The surface we are looking at is mostly helical, with a little loop at either edge, and it mixes acidic and basic side chains with a few leucines. It belongs to the probable transcription termination protein NusA from Halococcus morrhuae, and our binder is an antibody Fv.

Here is the target: MRVTLSDTALRHIALFEDVTGASAVDCLVDDDRVCFLVATGEMSDAIGPDGTTVEQVEERLDKRVSLVENADTAELFVANALAPAVVHNVTISENASTVAYAEVDRADTGVAIGRDGETIETARRLAERQFDIDDIELA

And here is the starting antibody: VH: EVQLVQSGAEVKKPGSSVKVSCKASGGTFSRYAIGWVRQAPGQGLEWMGGIIPILGRADYAQKFQGRVTITADESTTTAYMELSGLTSDDTAVYYCARDYYGSGFDYWGQGTTVTVSS VL: EIVLTQSPDFQSVTPKEKVTITCRASQRIGSYLHWYQQKPDQPPKLLIKYASYSISGVPSRFSGSGSGTDFTLTINGLEAEDAGTYYCHQSYSLPWTFGPGTKVDIK

Every structure and every change in binding here is a computational prediction, with no experimental observation behind it. Antibody residues carry H: or L: for the heavy or light chain and are numbered sequentially along each; residues without a prefix are the target's. Each mutant is made from the best design so far, the baseline, and compared with it.

We begin with H:Asp59 to His in CDR-H2 and L:Tyr53 to Gln in CDR-L2. The starting antibody cannot be placed reliably on the target, so we cannot say what either residue touches. Predicted binding is weaker. The mutant's placement is uncertain too, leaving no contacts to explain the loss.

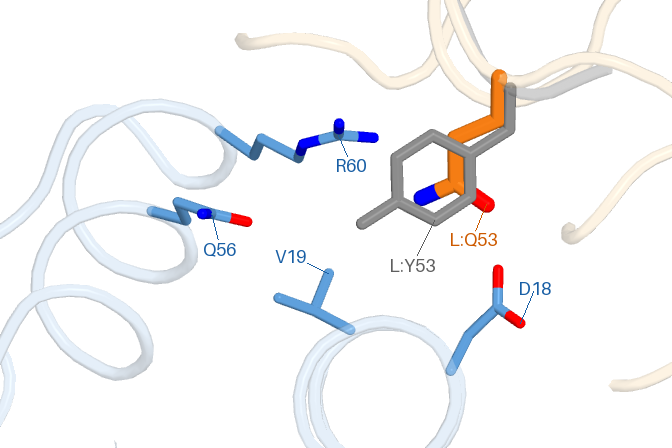
L:Tyr53 to Gln with target Asp18, Val19, Gln56 and Arg60, showing the old side chain in gray, the new one in orange and the target's residues in blue. Here and below, any dashes link polar atoms that lie close in one sampled model; some don't hold up in repeat predictions, and the text doesn't count them.

From the start again, take H:Gly50 to Glu, also in CDR-H2, with H:Asp59 to Lys and L:Tyr53 to Gln. This combination is expected to hurt. No dependable arrangement emerges to tell us why, and the baseline stays.

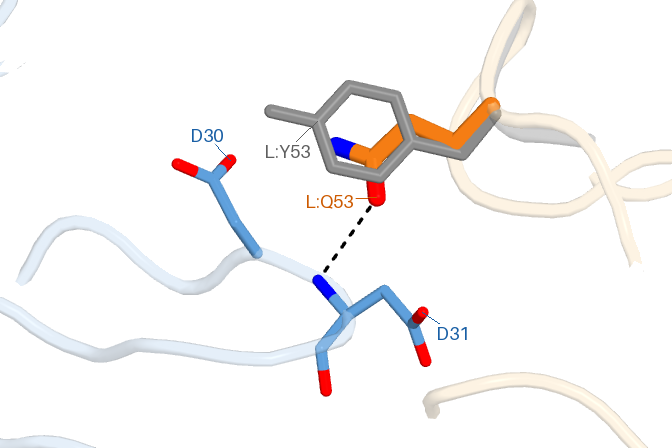
L:Tyr53 to Gln with target Asp30 and Asp31, the old binder overlaid on the new pose.

What about L:Tyr53 to Glu alone, an acid in place of an aromatic ring? Binding is predicted to weaken, so we keep the tyrosine. The loss belongs to this one mutation, though without a trustworthy structure its cause is open.

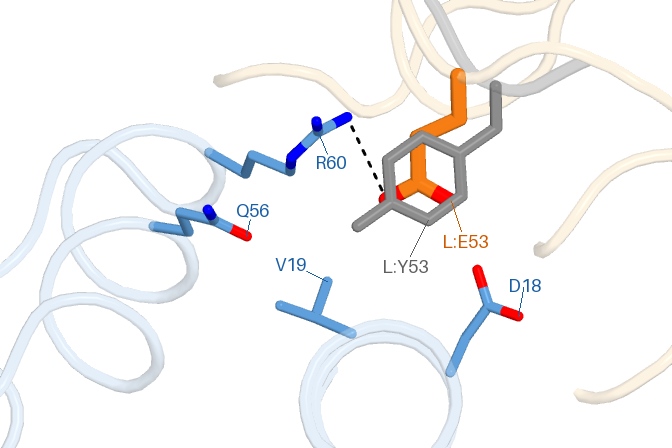
L:Tyr53 to Glu with target Asp18, Val19, Gln56 and Arg60.

Now pair H:Ile54 to Asp, which puts a charge at a hydrophobic spot in CDR-H2, with L:Tyr53 to Gln. Predicted binding is about the same, and the baseline stands. The placement remains unsettled, and we cannot tell whether both mutations are neutral or their effects cancel.

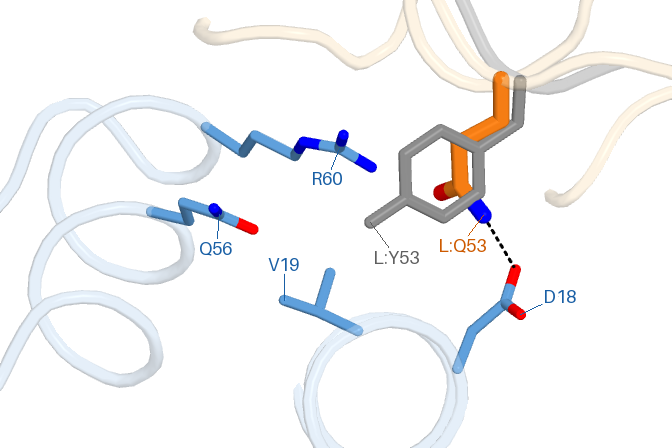
L:Tyr53 to Gln with target Asp18, Val19, Gln56 and Arg60.

Next come H:Gly50 to Tyr and H:Asp59 to Arg, adding a ring and reversing a charge in CDR-H2. Predicted binding is far stronger, and this becomes the baseline. We now have a well-defined complex, in which both new side chains reach the target's Asp7. H:Tyr50 makes a hydrogen bond to it, while H:Arg59 lies against it and forms a salt bridge. Plausibly the old aspartate would repel this acid, and glycine has no side chain to offer it. The mutations arrive together, so they share the credit.

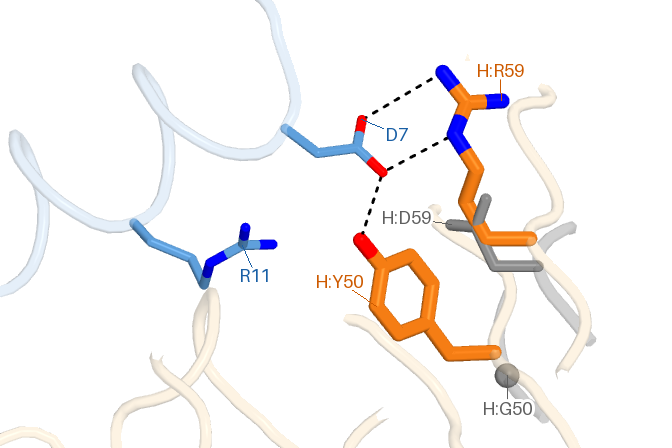
H:Gly50 to Tyr and H:Asp59 to Arg with target Asp7 and Arg11.

On that baseline, consider H:Tyr50 to His, H:Arg59 to Asp and L:Tyr53 to Gln. The first two residues hold Asp7, and the third rests against Asp18 and Arg60. The set is expected to hurt a great deal, and we drop it. The antibody no longer has a clear position. Facing Asp7 with another acid is a likely contributor, although nothing here isolates it.

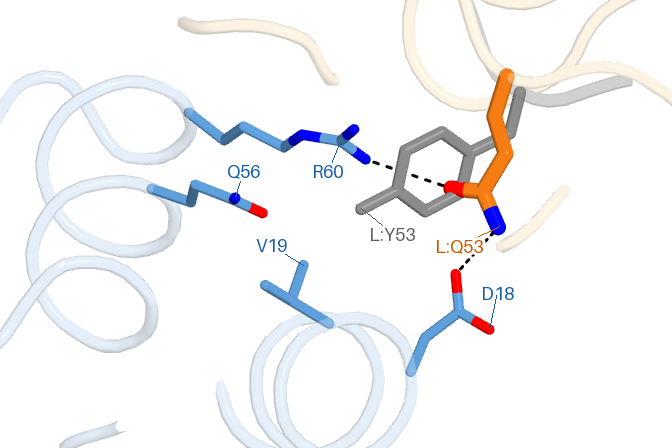
L:Tyr53 to Gln with target Asp18, Val19, Gln56 and Arg60.

Suppose we make H:Tyr50 to Glu, again with H:Arg59 to Asp and L:Tyr53 to Gln, so the same contacts are in play. Predicted binding falls far below the baseline, which we keep. This antibody sits differently: H:Glu50 and H:Asp59 both form salt bridges with Arg11, and L:Gln53 lies against Asp31. The two acids seem to favor a basic partner over Asp7. Notice that new salt bridges need not add up to a better interface.

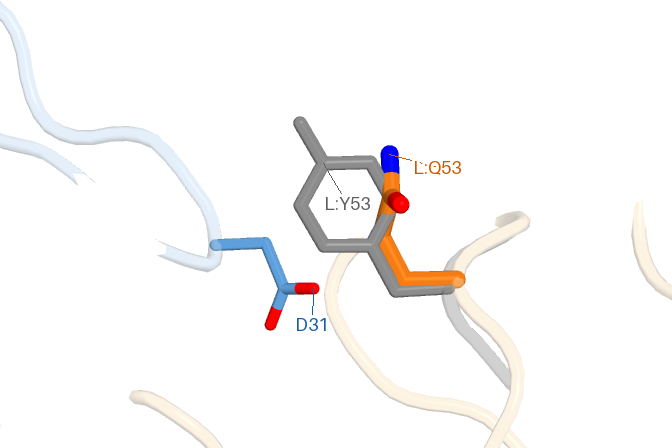
L:Tyr53 to Gln with target Asp31, the old binder overlaid on the new pose.

Another mutant combines H:Tyr50 to Phe with H:Arg59 to Asp and L:Tyr53 to Gln. Phenylalanine keeps the ring but lacks the hydroxyl available to Asp7. Here predicted binding is much weaker, with no reliable placement, and the baseline holds. Evidently a ring at H:50 is not enough in this company. Since the histidine, glutamate and phenylalanine versions share two other mutations, we cannot pin their losses on that position.

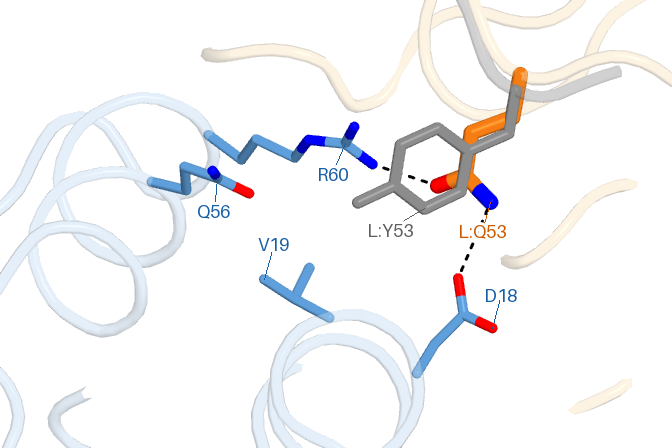
L:Tyr53 to Gln with target Asp18, Val19, Gln56 and Arg60.

Turn to CDR-L2, with L:Ser52 to Asp and L:Tyr53 to Lys. The serine hydrogen-bonds to Arg60, and the tyrosine leans on Asp18 and Arg60. The pair is expected to help, and both are carried forward. L:Asp52 now forms a salt bridge with Arg60, while L:Lys53 still touches both target residues and adds a salt bridge to Asp18. Matching an acid and a base with their opposites probably outweighs the cost of bringing the lysine near the positive Arg60.

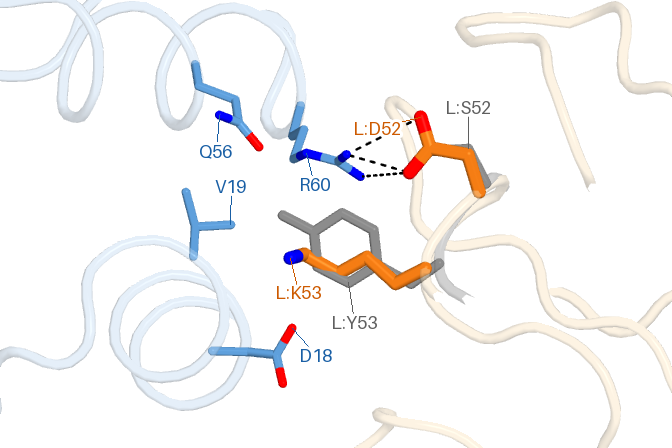
L:Ser52 to Asp and L:Tyr53 to Lys with target Asp18, Val19, Gln56 and Arg60.

Now we have L:Lys49 to Asn, L:Asp52 to Trp, L:Tyr92 to Asp and L:Trp96 to Ser. The framework lysine pairs with Asp18, and the aspartate with Arg60. In CDR-L3, L:Tyr92 has a backbone hydrogen bond to Arg11, and L:Trp96 presses against that same arginine. Binding is predicted to be far weaker, and none of these is kept. The complex becomes uncertain. Removing the partners for two salt bridges along with a large ring could well account for that, but we cannot apportion the loss.

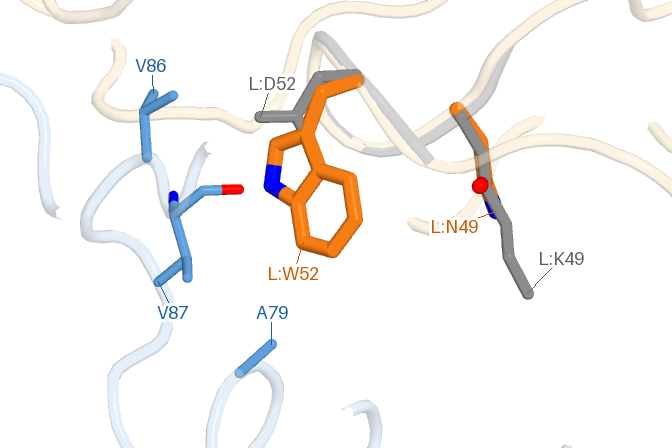
L:Lys49 to Asn and L:Asp52 to Trp with target Ala79, Val86 and Val87, the old binder overlaid on the new pose.

Try L:Ser31 to Glu, L:Ser91 to Glu and L:Trp96 to Lys. L:Ser31, in CDR-L1, touches Arg60 and bonds to it backbone to backbone. L:Ser91 has a backbone hydrogen bond to Arg11, the tryptophan's partner. These mutations are expected to hurt badly, so the baseline is unchanged. There is no dependable structure to inspect. Acids near arginines sound attractive, but perhaps glutamate is too large where the backbone comes so close, and lysine may repel Arg11.

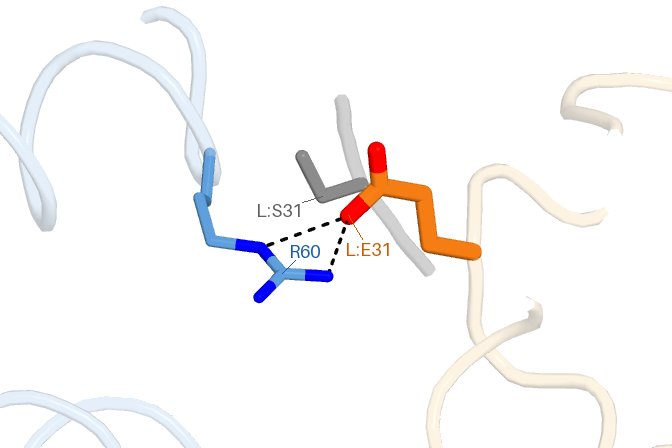
L:Ser31 to Glu with target Arg60.

The next mutant has H:Ala33 to Asn in CDR-H1, plus L:His89 to Gln, L:Ser93 to Glu and L:Trp96 to Tyr in CDR-L3. The first two have no consistent target contact, the serine grazes Arg11, and the tryptophan lies against it. Predicted binding is stronger, and all four join the baseline. Their own contacts hardly change: H:Asn33 and L:Gln89 find no steady partner, L:Glu93 only brushes Arg11, and L:Tyr96 takes over the packing. Elsewhere, L:Arg28 gains packing against Asp62, and L:Leu94 against Asp7. A subtle settling of the interface may be responsible, but the contacts single out no mutation.

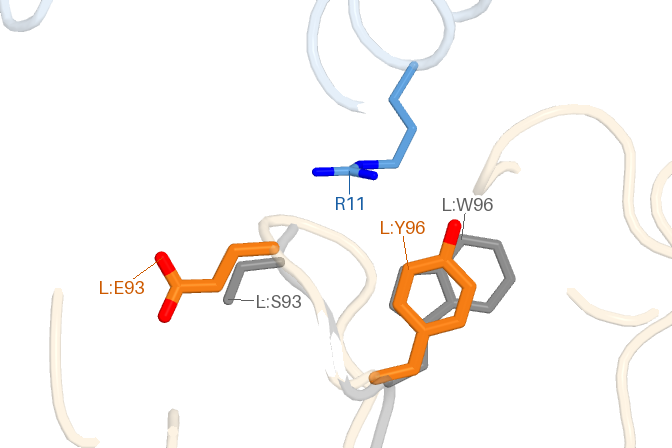
L:Ser93 to Glu and L:Trp96 to Tyr with target Arg11.

Back in CDR-H2, take H:Tyr50 to Lys alone, exchanging a hydrogen-bond partner of Asp7 for a positive charge. The prediction is much weaker binding, and tyrosine stays. The lysine makes no salt bridge to Asp7 and instead sits near Arg11. H:Arg57 loses its hydrogen bond to the Leu5 backbone, and packing is lost between H:Arg59 and Asp7 and between L:Arg28 and Asp62. New contacts, H:Tyr101 with Arg11 and L:Lys53 with Val19, do not compensate. Losing the tyrosine's bond while adding repulsion probably unsettles the wider interface.

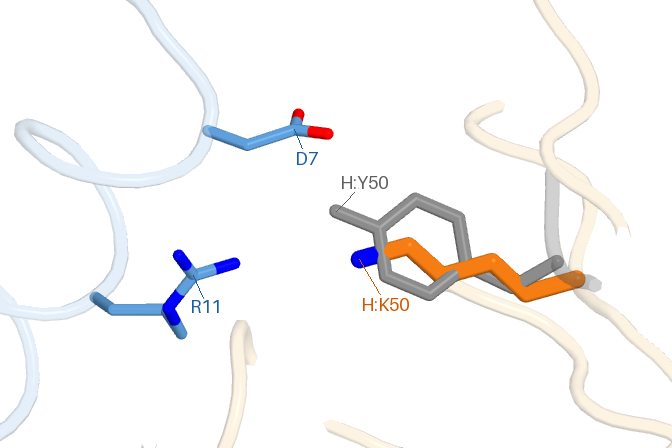
H:Tyr50 to Lys with target Asp7 and Arg11.

In CDR-H3, consider H:Gly102 to Gln, where the glycine makes only glancing contact with Arg11. This is expected to hurt severely, and we keep the glycine. The mutant cannot be placed with confidence, so contacts give no explanation. There may be no room for a side chain, or the loop may need a backbone shape that glycine allows.

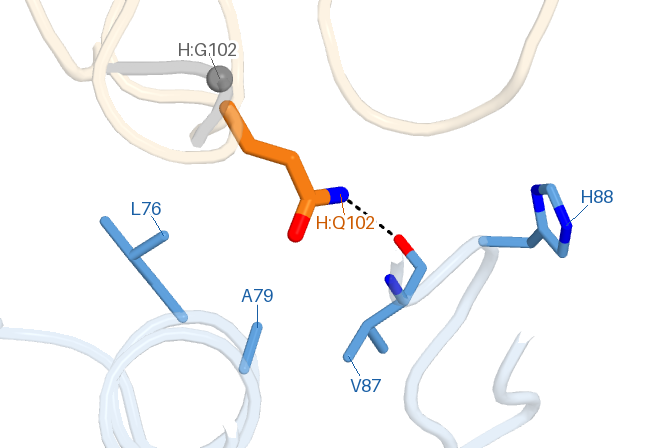
H:Gly102 to Gln with target Leu76, Ala79, Val87 and His88, the old binder overlaid on the new pose.

The best design overall therefore carries H:Asn33, H:Tyr50, H:Arg59, L:Asp52, L:Lys53, L:Gln89, L:Glu93 and L:Tyr96. Its predicted binding is far stronger than the start's, and its modelled interface is well defined.

Here is its sequence: VH: EVQLVQSGAEVKKPGSSVKVSCKASGGTFSRYNIGWVRQAPGQGLEWMGYIIPILGRARYAQKFQGRVTITADESTTTAYMELSGLTSDDTAVYYCARDYYGSGFDYWGQGTTVTVSS VL: EIVLTQSPDFQSVTPKEKVTITCRASQRIGSYLHWYQQKPDQPPKLLIKYADKSISGVPSRFSGSGSGTDFTLTINGLEAEDAGTYYCQQSYELPYTFGPGTKVDIK

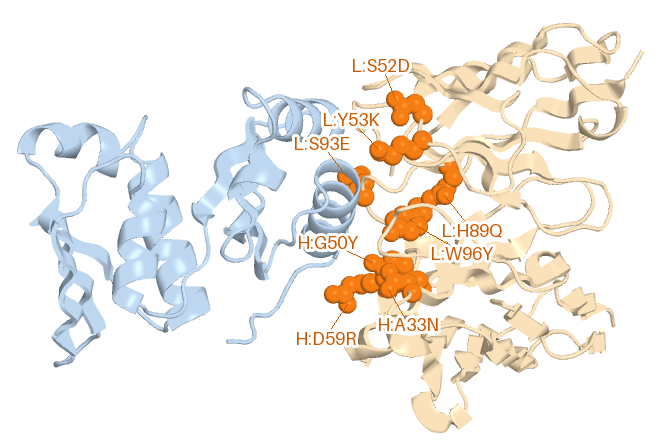
The whole final complex, with the target in pale blue, the binder in pale orange and the side chains that differ from the start as orange spheres.

So what does this target want? At Asp7, the predictions favor tyrosine at H:50 for a hydrogen bond and arginines at H:57 and H:59 for salt bridges. Around Arg11 they favor aromatic rings: L:96 lies against the arginine, L:Tyr32 spans Arg11, His12, Leu15 and Leu61, and H:Tyr101, H:Tyr100 and L:Tyr50 cover Leu10, Ala14 and Leu15 respectively. Across the rest they favor matched charges, with lysines at L:49 and L:53 for Asp18, aspartate at L:52 for Arg60, and arginine at L:28 for Asp62.

They also favor keeping glycine at H:102 and avoiding lysine at H:50. Less certainly, because those mutations come in groups, they argue against an acid at H:59, against losing the ring at L:96, and against replacing the small serines at L:31 and L:91 with glutamate. Opposite charges lie close together on this surface, so a charged side chain has to suit both the residue it might pair with and that residue's neighbors.